# Designing a minibinder against a DjlA N-terminal domain

A glutamate, its negative charge set among hydrophobic helical side chains, marked the binding site on the co-chaperone DjlA N-terminal domain-containing protein from unclassified Candidatus Riflebacteria. Nothing here was measured: every structure and effect is a prediction.

Target sequence: MFLKDLNANQQKLFLGLAKELIEADKRITDHEIAMIASLSGEMGQPEMICNPSDEVLEAFFPDKVSRVAVMLELIGLSACDGDFSIEEDKVINRLKKVFGMKDKELNACRKWVQKLYKTYAEAAKLFK

Starting binder, 93 residues: GLSKKEIKEKLRDFYYEIVDYLKEKGDIDDEQYDVAKKFLKDLFDSDEYPLVAFDDFKESIKKLKKKNGDKNYKSLNKLNARLYWYFGNFGLF

That glutamate was the target's Glu32. Each trial made substitutions in the working design, the best binder up to that point, and was compared with it.

## Trial 1: D56F, Y86P, N89L

Binder Asp56 had formed a salt bridge with target Lys128. Tyr86 had lain against target Met35, Ile36 and Leu39, and Asn89 had hydrogen-bonded to target Glu73 and the Met1 backbone. The prediction placed the variant far below the working design. No reliable binding arrangement emerged. Proline probably disrupted helix 4, although the lost polar contacts may also have mattered.

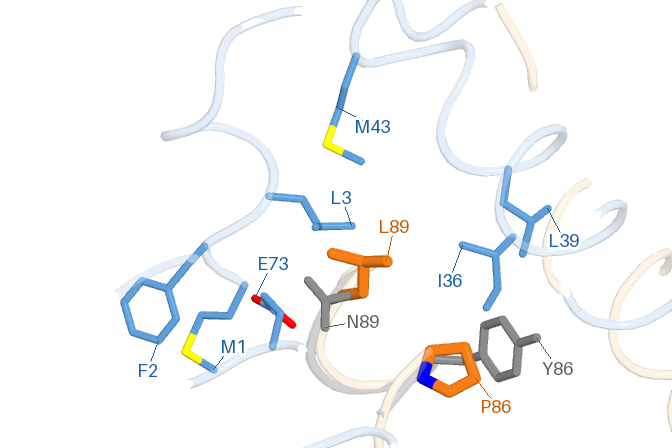
N89L and Y86P laid onto the earlier pose near target Met1, Ile36, Leu39 and Glu73, with old side chains gray, new ones orange and target residues blue. Each close-up shows one of several predicted models, with close polar atoms joined by dashes; the text follows the consensus of the predictions, so the two can differ.

## Trial 2: F14N, Y15T, R82W

Binder Phe14 had rested on target His31, Glu32 and Met35, and Tyr15 had hydrogen-bonded to Glu32. Arg82 had paired with target Glu32 and Glu88 and bonded to the Leu77 backbone. Following these substitutions, the modelled complex was less stable. Asn14 kept only Met35, which Thr15 merely grazed. Trp82 hydrogen-bonded to Glu32 but offered no charge, so both packing and electrostatics probably suffered.

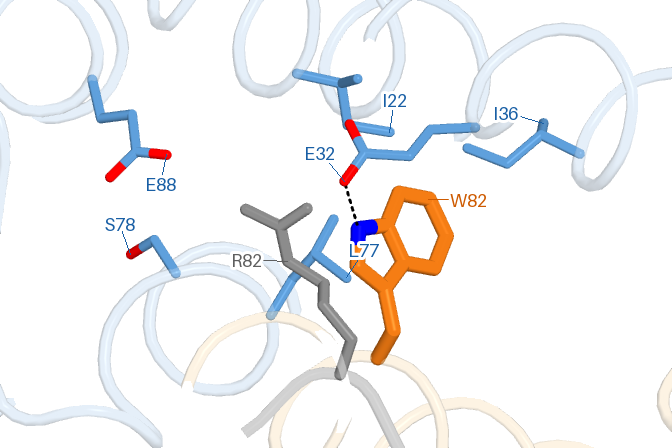
R82W beside target Ile22, Glu32, Leu77 and Glu88.

## Trial 3: Y49N, W85Y

Binder Tyr49, in a loop, had touched target Phe127. Trp85, in helix 4, had packed against target Leu3, Phe14, Ile36, Gly76 and Leu77 and hydrogen-bonded to Glu73. By the model's reckoning, the variant bound more weakly than the working design. Asn49 still met Phe127, but Tyr85 lost Leu3, Phe14 and Ile36, suggesting an underfilled pocket.

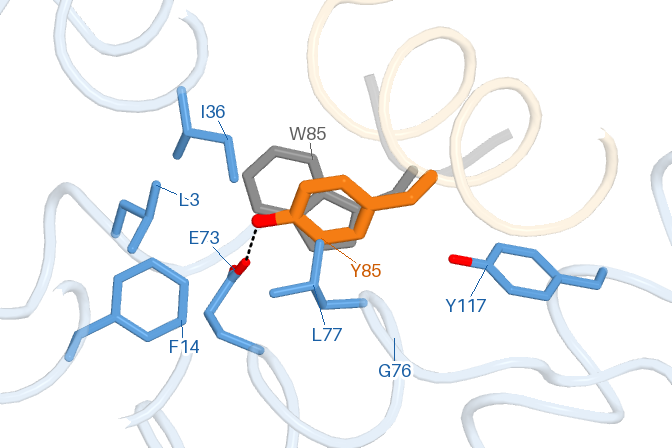
W85Y among target Leu3, Phe14, Ile36, Glu73 and Leu77.

## Trial 4: F14L, R82D

Binder Phe14 had covered target His31, Glu32 and Met35, while Arg82 had bridged Glu32 and Glu88. Binding was expected to be far weaker than the working design's. The variant found no dependable placement. Aspartate facing two glutamates was a plausible cause, though the loss of the Phe14 ring could not be separated from it.

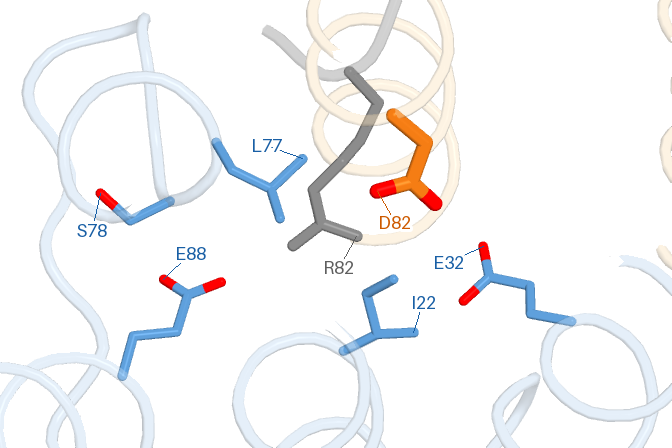
R82D near target Glu32, Leu77 and Glu88.

## Trial 5: W85Y

This time only binder Trp85 changed, the residue that had spanned the target's hydrophobic pocket beside Glu73. The prediction put W85Y below the working design. Tyrosine retained Gly76, Leu77 and a hydrogen bond to Glu73, but again missed Leu3, Phe14 and Ile36. The pocket apparently preferred the broader indole ring.

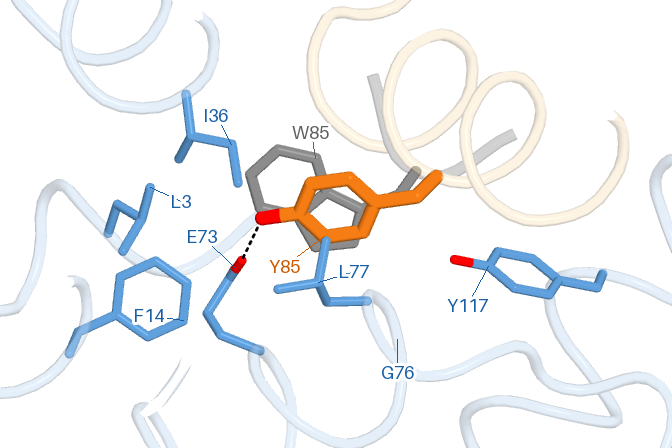
W85Y with target Leu3, Ile36, Glu73, Gly76 and Leu77.

## Trial 6: N89E

Binder Asn89, in helix 4, had hydrogen-bonded to target Glu73 and the Met1 backbone. Following N89E, the modelled complex was more stable, and the substitution was kept. Glutamate held the Met1 bond and reached Leu3, while binder Trp85 traded target Leu3 and Ile36 for packing on Leu72 and Glu73. Extra reach with a polar tip may have outweighed the like charge of nearby Glu73.

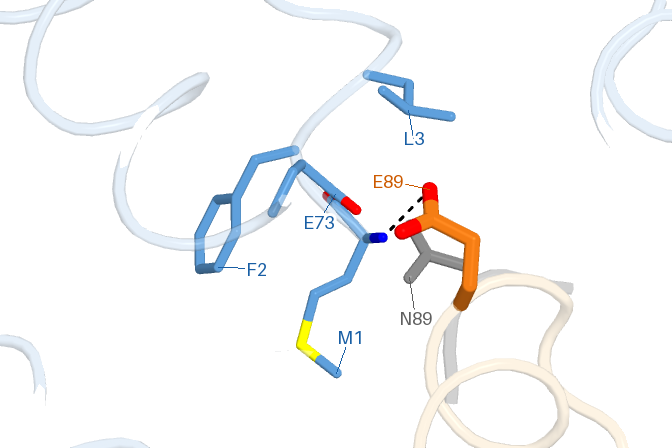
N89E beside target Met1, Leu3 and Glu73.

## Trial 7: I7V, I18E, E89N

In helix 1, binder Ile7 had touched target Leu39, and Ile18 target Ile28. Glu89 had contacted target Met1 and Leu3. The model judged this variant a weaker binder than the working design. Val7 kept its contact. Glu18 paired with target Arg27 but approached the like-charged Glu32, and Asn89 regained its Glu73 bond while losing Leu3. Reversing N89E probably contributed.

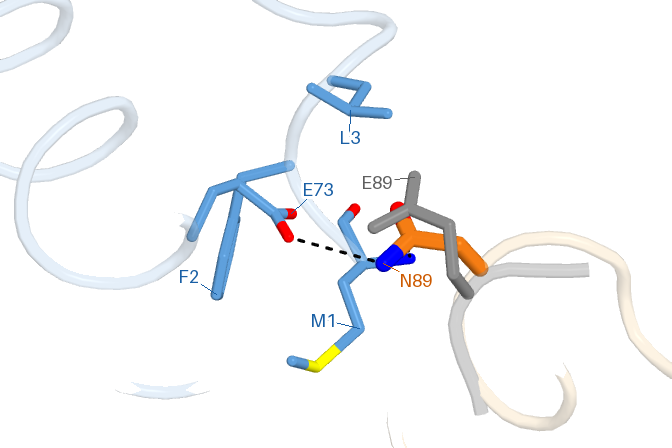
E89N beside target Met1, Leu3 and Glu73.

## Trial 8: I18L, N77Y, A81S

Binder Ile18 had rested on target Ile28. In helix 4, Asn77 had met target Asp81, and Ala81 had only brushed target Gly76, Ala79 and Tyr117. Binding was expected to be stronger than the working design's, and all three were carried forward. Leu18 and Tyr77 kept the same partners, while Ser81 settled against Ala79. A closer fit to that target loop may have helped, but no substitution could be credited alone.

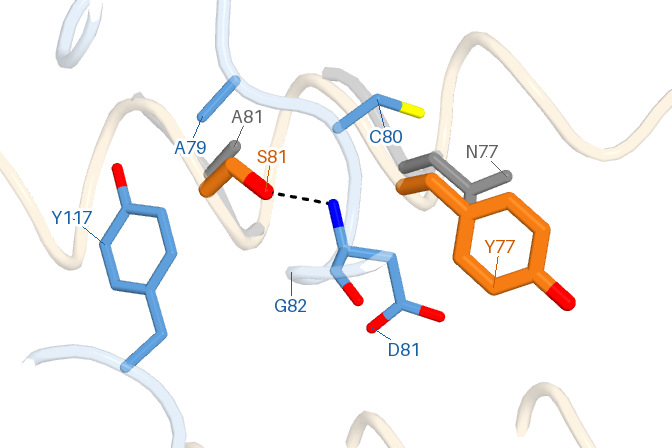
A81S and N77Y near target Ala79, Asp81 and Tyr117.

## Trial 9: R82L

Binder Arg82 had formed a salt bridge with target Glu32 and a hydrogen bond to the Leu77 backbone. The computation placed R82L below the working design. Leucine packed against target Ile22 and Glu32 but made neither polar interaction. This single substitution suggested that hydrophobic contact could not replace arginine's charge and hydrogen bonding.

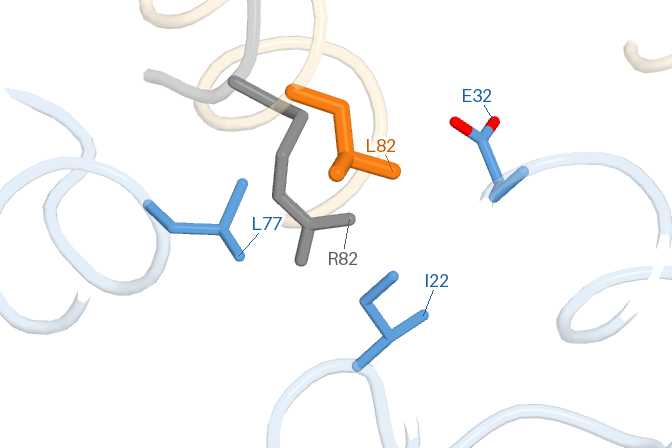
R82L with target Ile22, Glu32 and Leu77.

## Trial 10: Y86A

Binder Tyr86 had by now hydrogen-bonded to target Glu32 while lying against Met35, Ile36 and Leu77. Following Y86A, the predicted complex was much less stable. Alanine made no lasting contact. Tyrosine probably suited this mixed surface because its ring covered hydrophobic side chains while its hydroxyl served the glutamate.

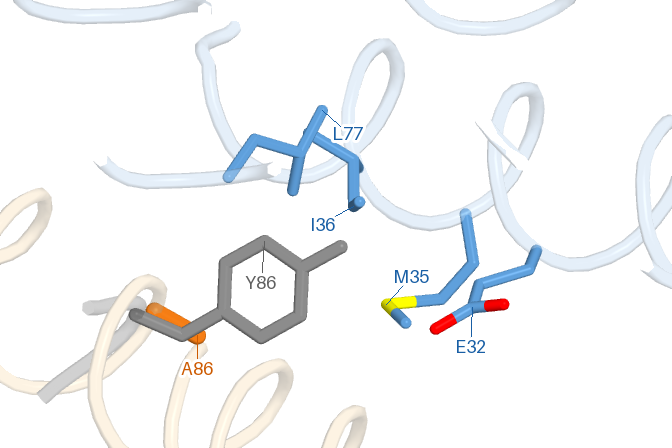
Y86A facing target Glu32, Met35, Ile36 and Leu77.

## Trial 11: N80Y, E89F

Binder Asn80 had lacked a regular partner, whereas Glu89 had touched target Leu3 and bonded to the Met1 backbone. By the model's reckoning, the variant was a far weaker binder than the working design. Tyr80 reached target Cys80, and Phe89 met target Leu3 and Ser40. Both binder Phe89 and Trp85 were left without Met1, so losing hold of the target's N-terminus may have been costly.

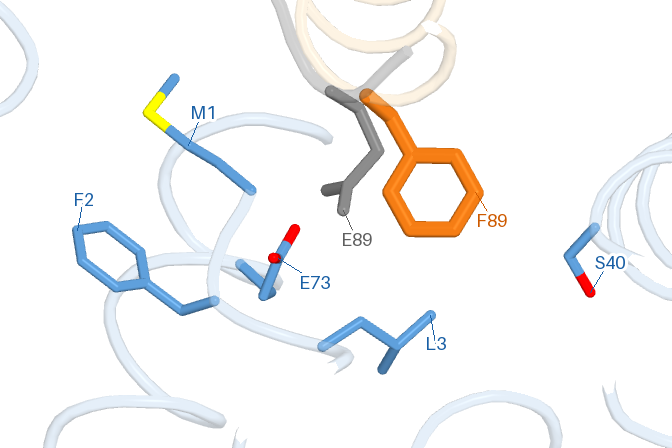
E89F near target Met1, Leu3, Ser40 and Glu73.

## Trial 12: F14M, D55W, R82Y

Binder Phe14 had covered target His31, Glu32 and Met35. Asp55 had paired with target Lys128, and Arg82 with Glu32. Expected binding was much weaker than the working design's. Met14 retained only Met35. Trp55 spread over target Ala124, Lys125 and Lys128, and Tyr82 over Ile22, Ile28, Glu32 and Leu77. The added packing apparently did not repay the lost salt bridges and aromatic ring.

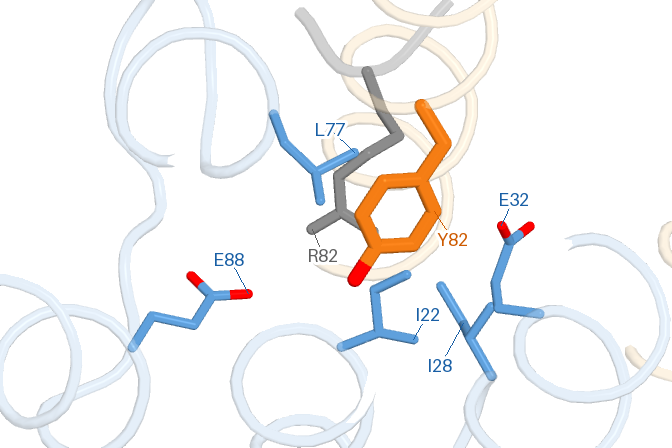
R82Y among target Ile22, Ile28, Glu32 and Leu77.

## Trial 13: Y49W, K74Y

Binder Tyr49 had leaned on target Phe127, and Lys74 had scarcely reached target Cys80. The prediction put the variant well below the working design. Trp49 kept Phe127, while Tyr74 hydrogen-bonded to target Asp25 and touched Arg27. The binder shifted, and its Tyr21 lost Asp25 and Ile28. The new tyrosine may have displaced an existing anchor.

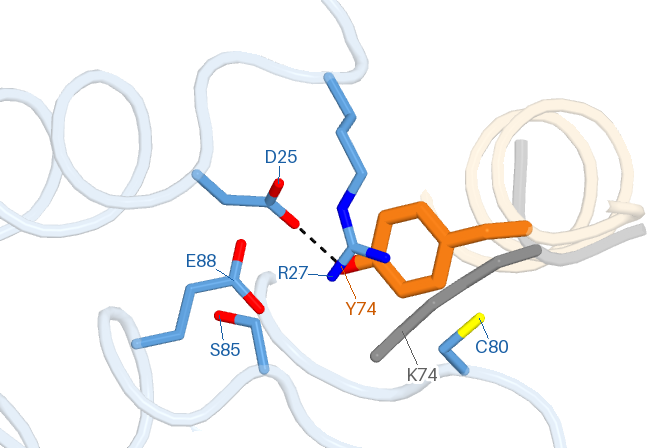
K74Y near target Asp25, Arg27 and Cys80.

## Trial 14: Y15E, L51V, E89A

Binder Tyr15 had skimmed target Glu32 and Met35. Leu51 had packed against target Tyr120, Ala124 and Phe127, and Glu89 against Met1 and Leu3. Following these substitutions, the modelled complex was far less stable. Val51 kept its partners and added Ala123. The likelier costs were Glu15 repelling target Glu32 and Ala89 losing both Leu3 and the Met1 hydrogen bond.

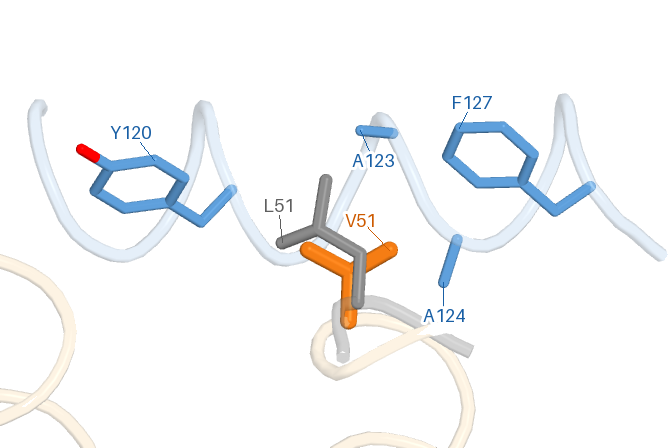
L51V against target Tyr120, Ala123, Ala124 and Phe127.

## Trial 15: I7L, E89D

Binder Ile7 had contacted target Leu39, and Glu89 had spanned target Met1 and Leu3. The model rated the variant a much weaker binder than the working design. Leu7 kept Leu39. Asp89 preserved the Met1 bond but missed Leu3 while remaining near target Glu73. It may have paid glutamate's charge penalty without its reach, although I7L was not tested separately.

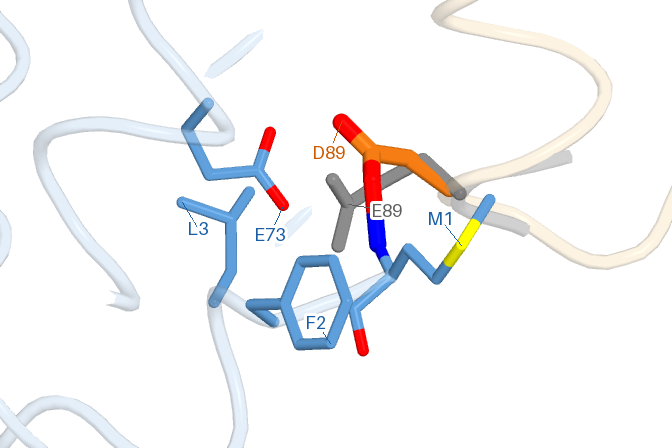
E89D beside target Met1, Leu3 and Glu73.

## Trial 16: K58P

Binder Lys58, in helix 3, had made no persistent target contact. For K58P, expected binding was far weaker than the working design's. Proline made no such contact either, yet the binder moved. Because proline lacks the backbone hydrogen that a helix needs, it probably distorted the scaffold.

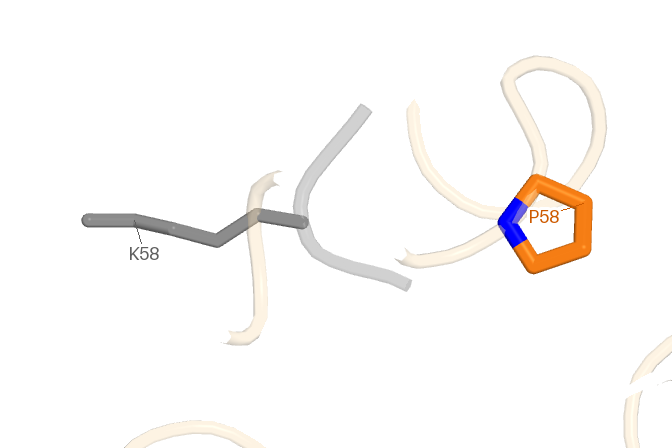
K58P with the old binder laid onto the new pose and no target residue close enough to draw.

## Trial 17: L11I, F90I

Binder Leu11 had packed against target Met35 and Leu39, and Phe90 against Leu39. The computation placed the variant far below the working design. Ile90 kept Leu39 but Ile11 lost it, and binder Trp85 exchanged target Met1 and Leu72 for Ile36 and Leu39. Side chains branched near the backbone may have fitted these helical positions poorly.

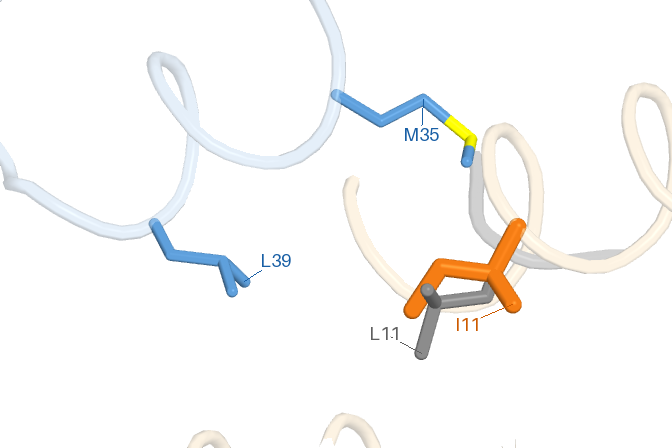
L11I beside target Met35 and Leu39.

## Trial 18: Y49N, F54L

Binder Tyr49 had touched target Phe127, while Phe54, in helix 3, had no consistent partner on the target. Following both substitutions, the modelled complex was more stable, and both were kept. Asn49 still met Phe127 and Leu54 stayed clear of the target, so their contacts did not explain the gain.

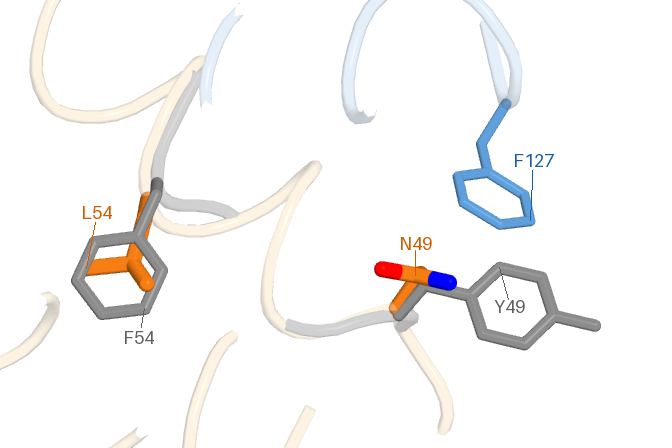
Y49N and F54L, shown with target Phe127.

## What the predictions favored

The best design came from trial 18. It carried I18L, Y49N, F54L, N77Y, A81S and N89E, and was predicted to bind far better than the starting design.

Final sequence: GLSKKEIKEKLRDFYYELVDYLKEKGDIDDEQYDVAKKFLKDLFDSDENPLVALDDFKESIKKLKKKNGDKNYKSLYKLNSRLYWYFGEFGLF

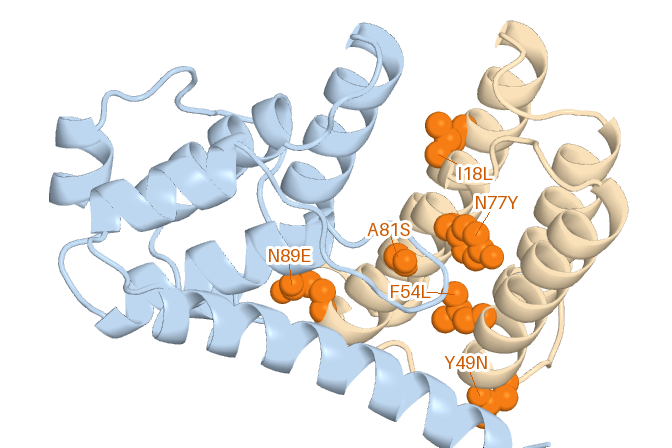
The final complex, with the target pale blue, the binder pale orange and the side chains that differ from the start as orange spheres.

The predictions favored an interface centred on binder helix 4, where single substitutions gave the clearest evidence. Position 82 called for arginine opposite target Glu32, and 86 for tyrosine bonding to that glutamate while covering Met35 and Ile36. Position 85 preferred tryptophan's broad ring beside target Glu73 and Gly76. At 89, glutamate both bonded to the target's Met1 backbone and reached Leu3.

Support, less directly tested, came from binder Leu11, Phe14 and Phe90 on the target's Met35 and Leu39 surface, and from Tyr21 at target Asp25. Binder Leu51 covered target Tyr120 and Ala124, while Asp55 and Asp56 paired with target Lys128.

The predictions argued against helical prolines, smaller rings or side chains at 85 and 86, additional acids near target Glu32, and trading salt bridges for bulk.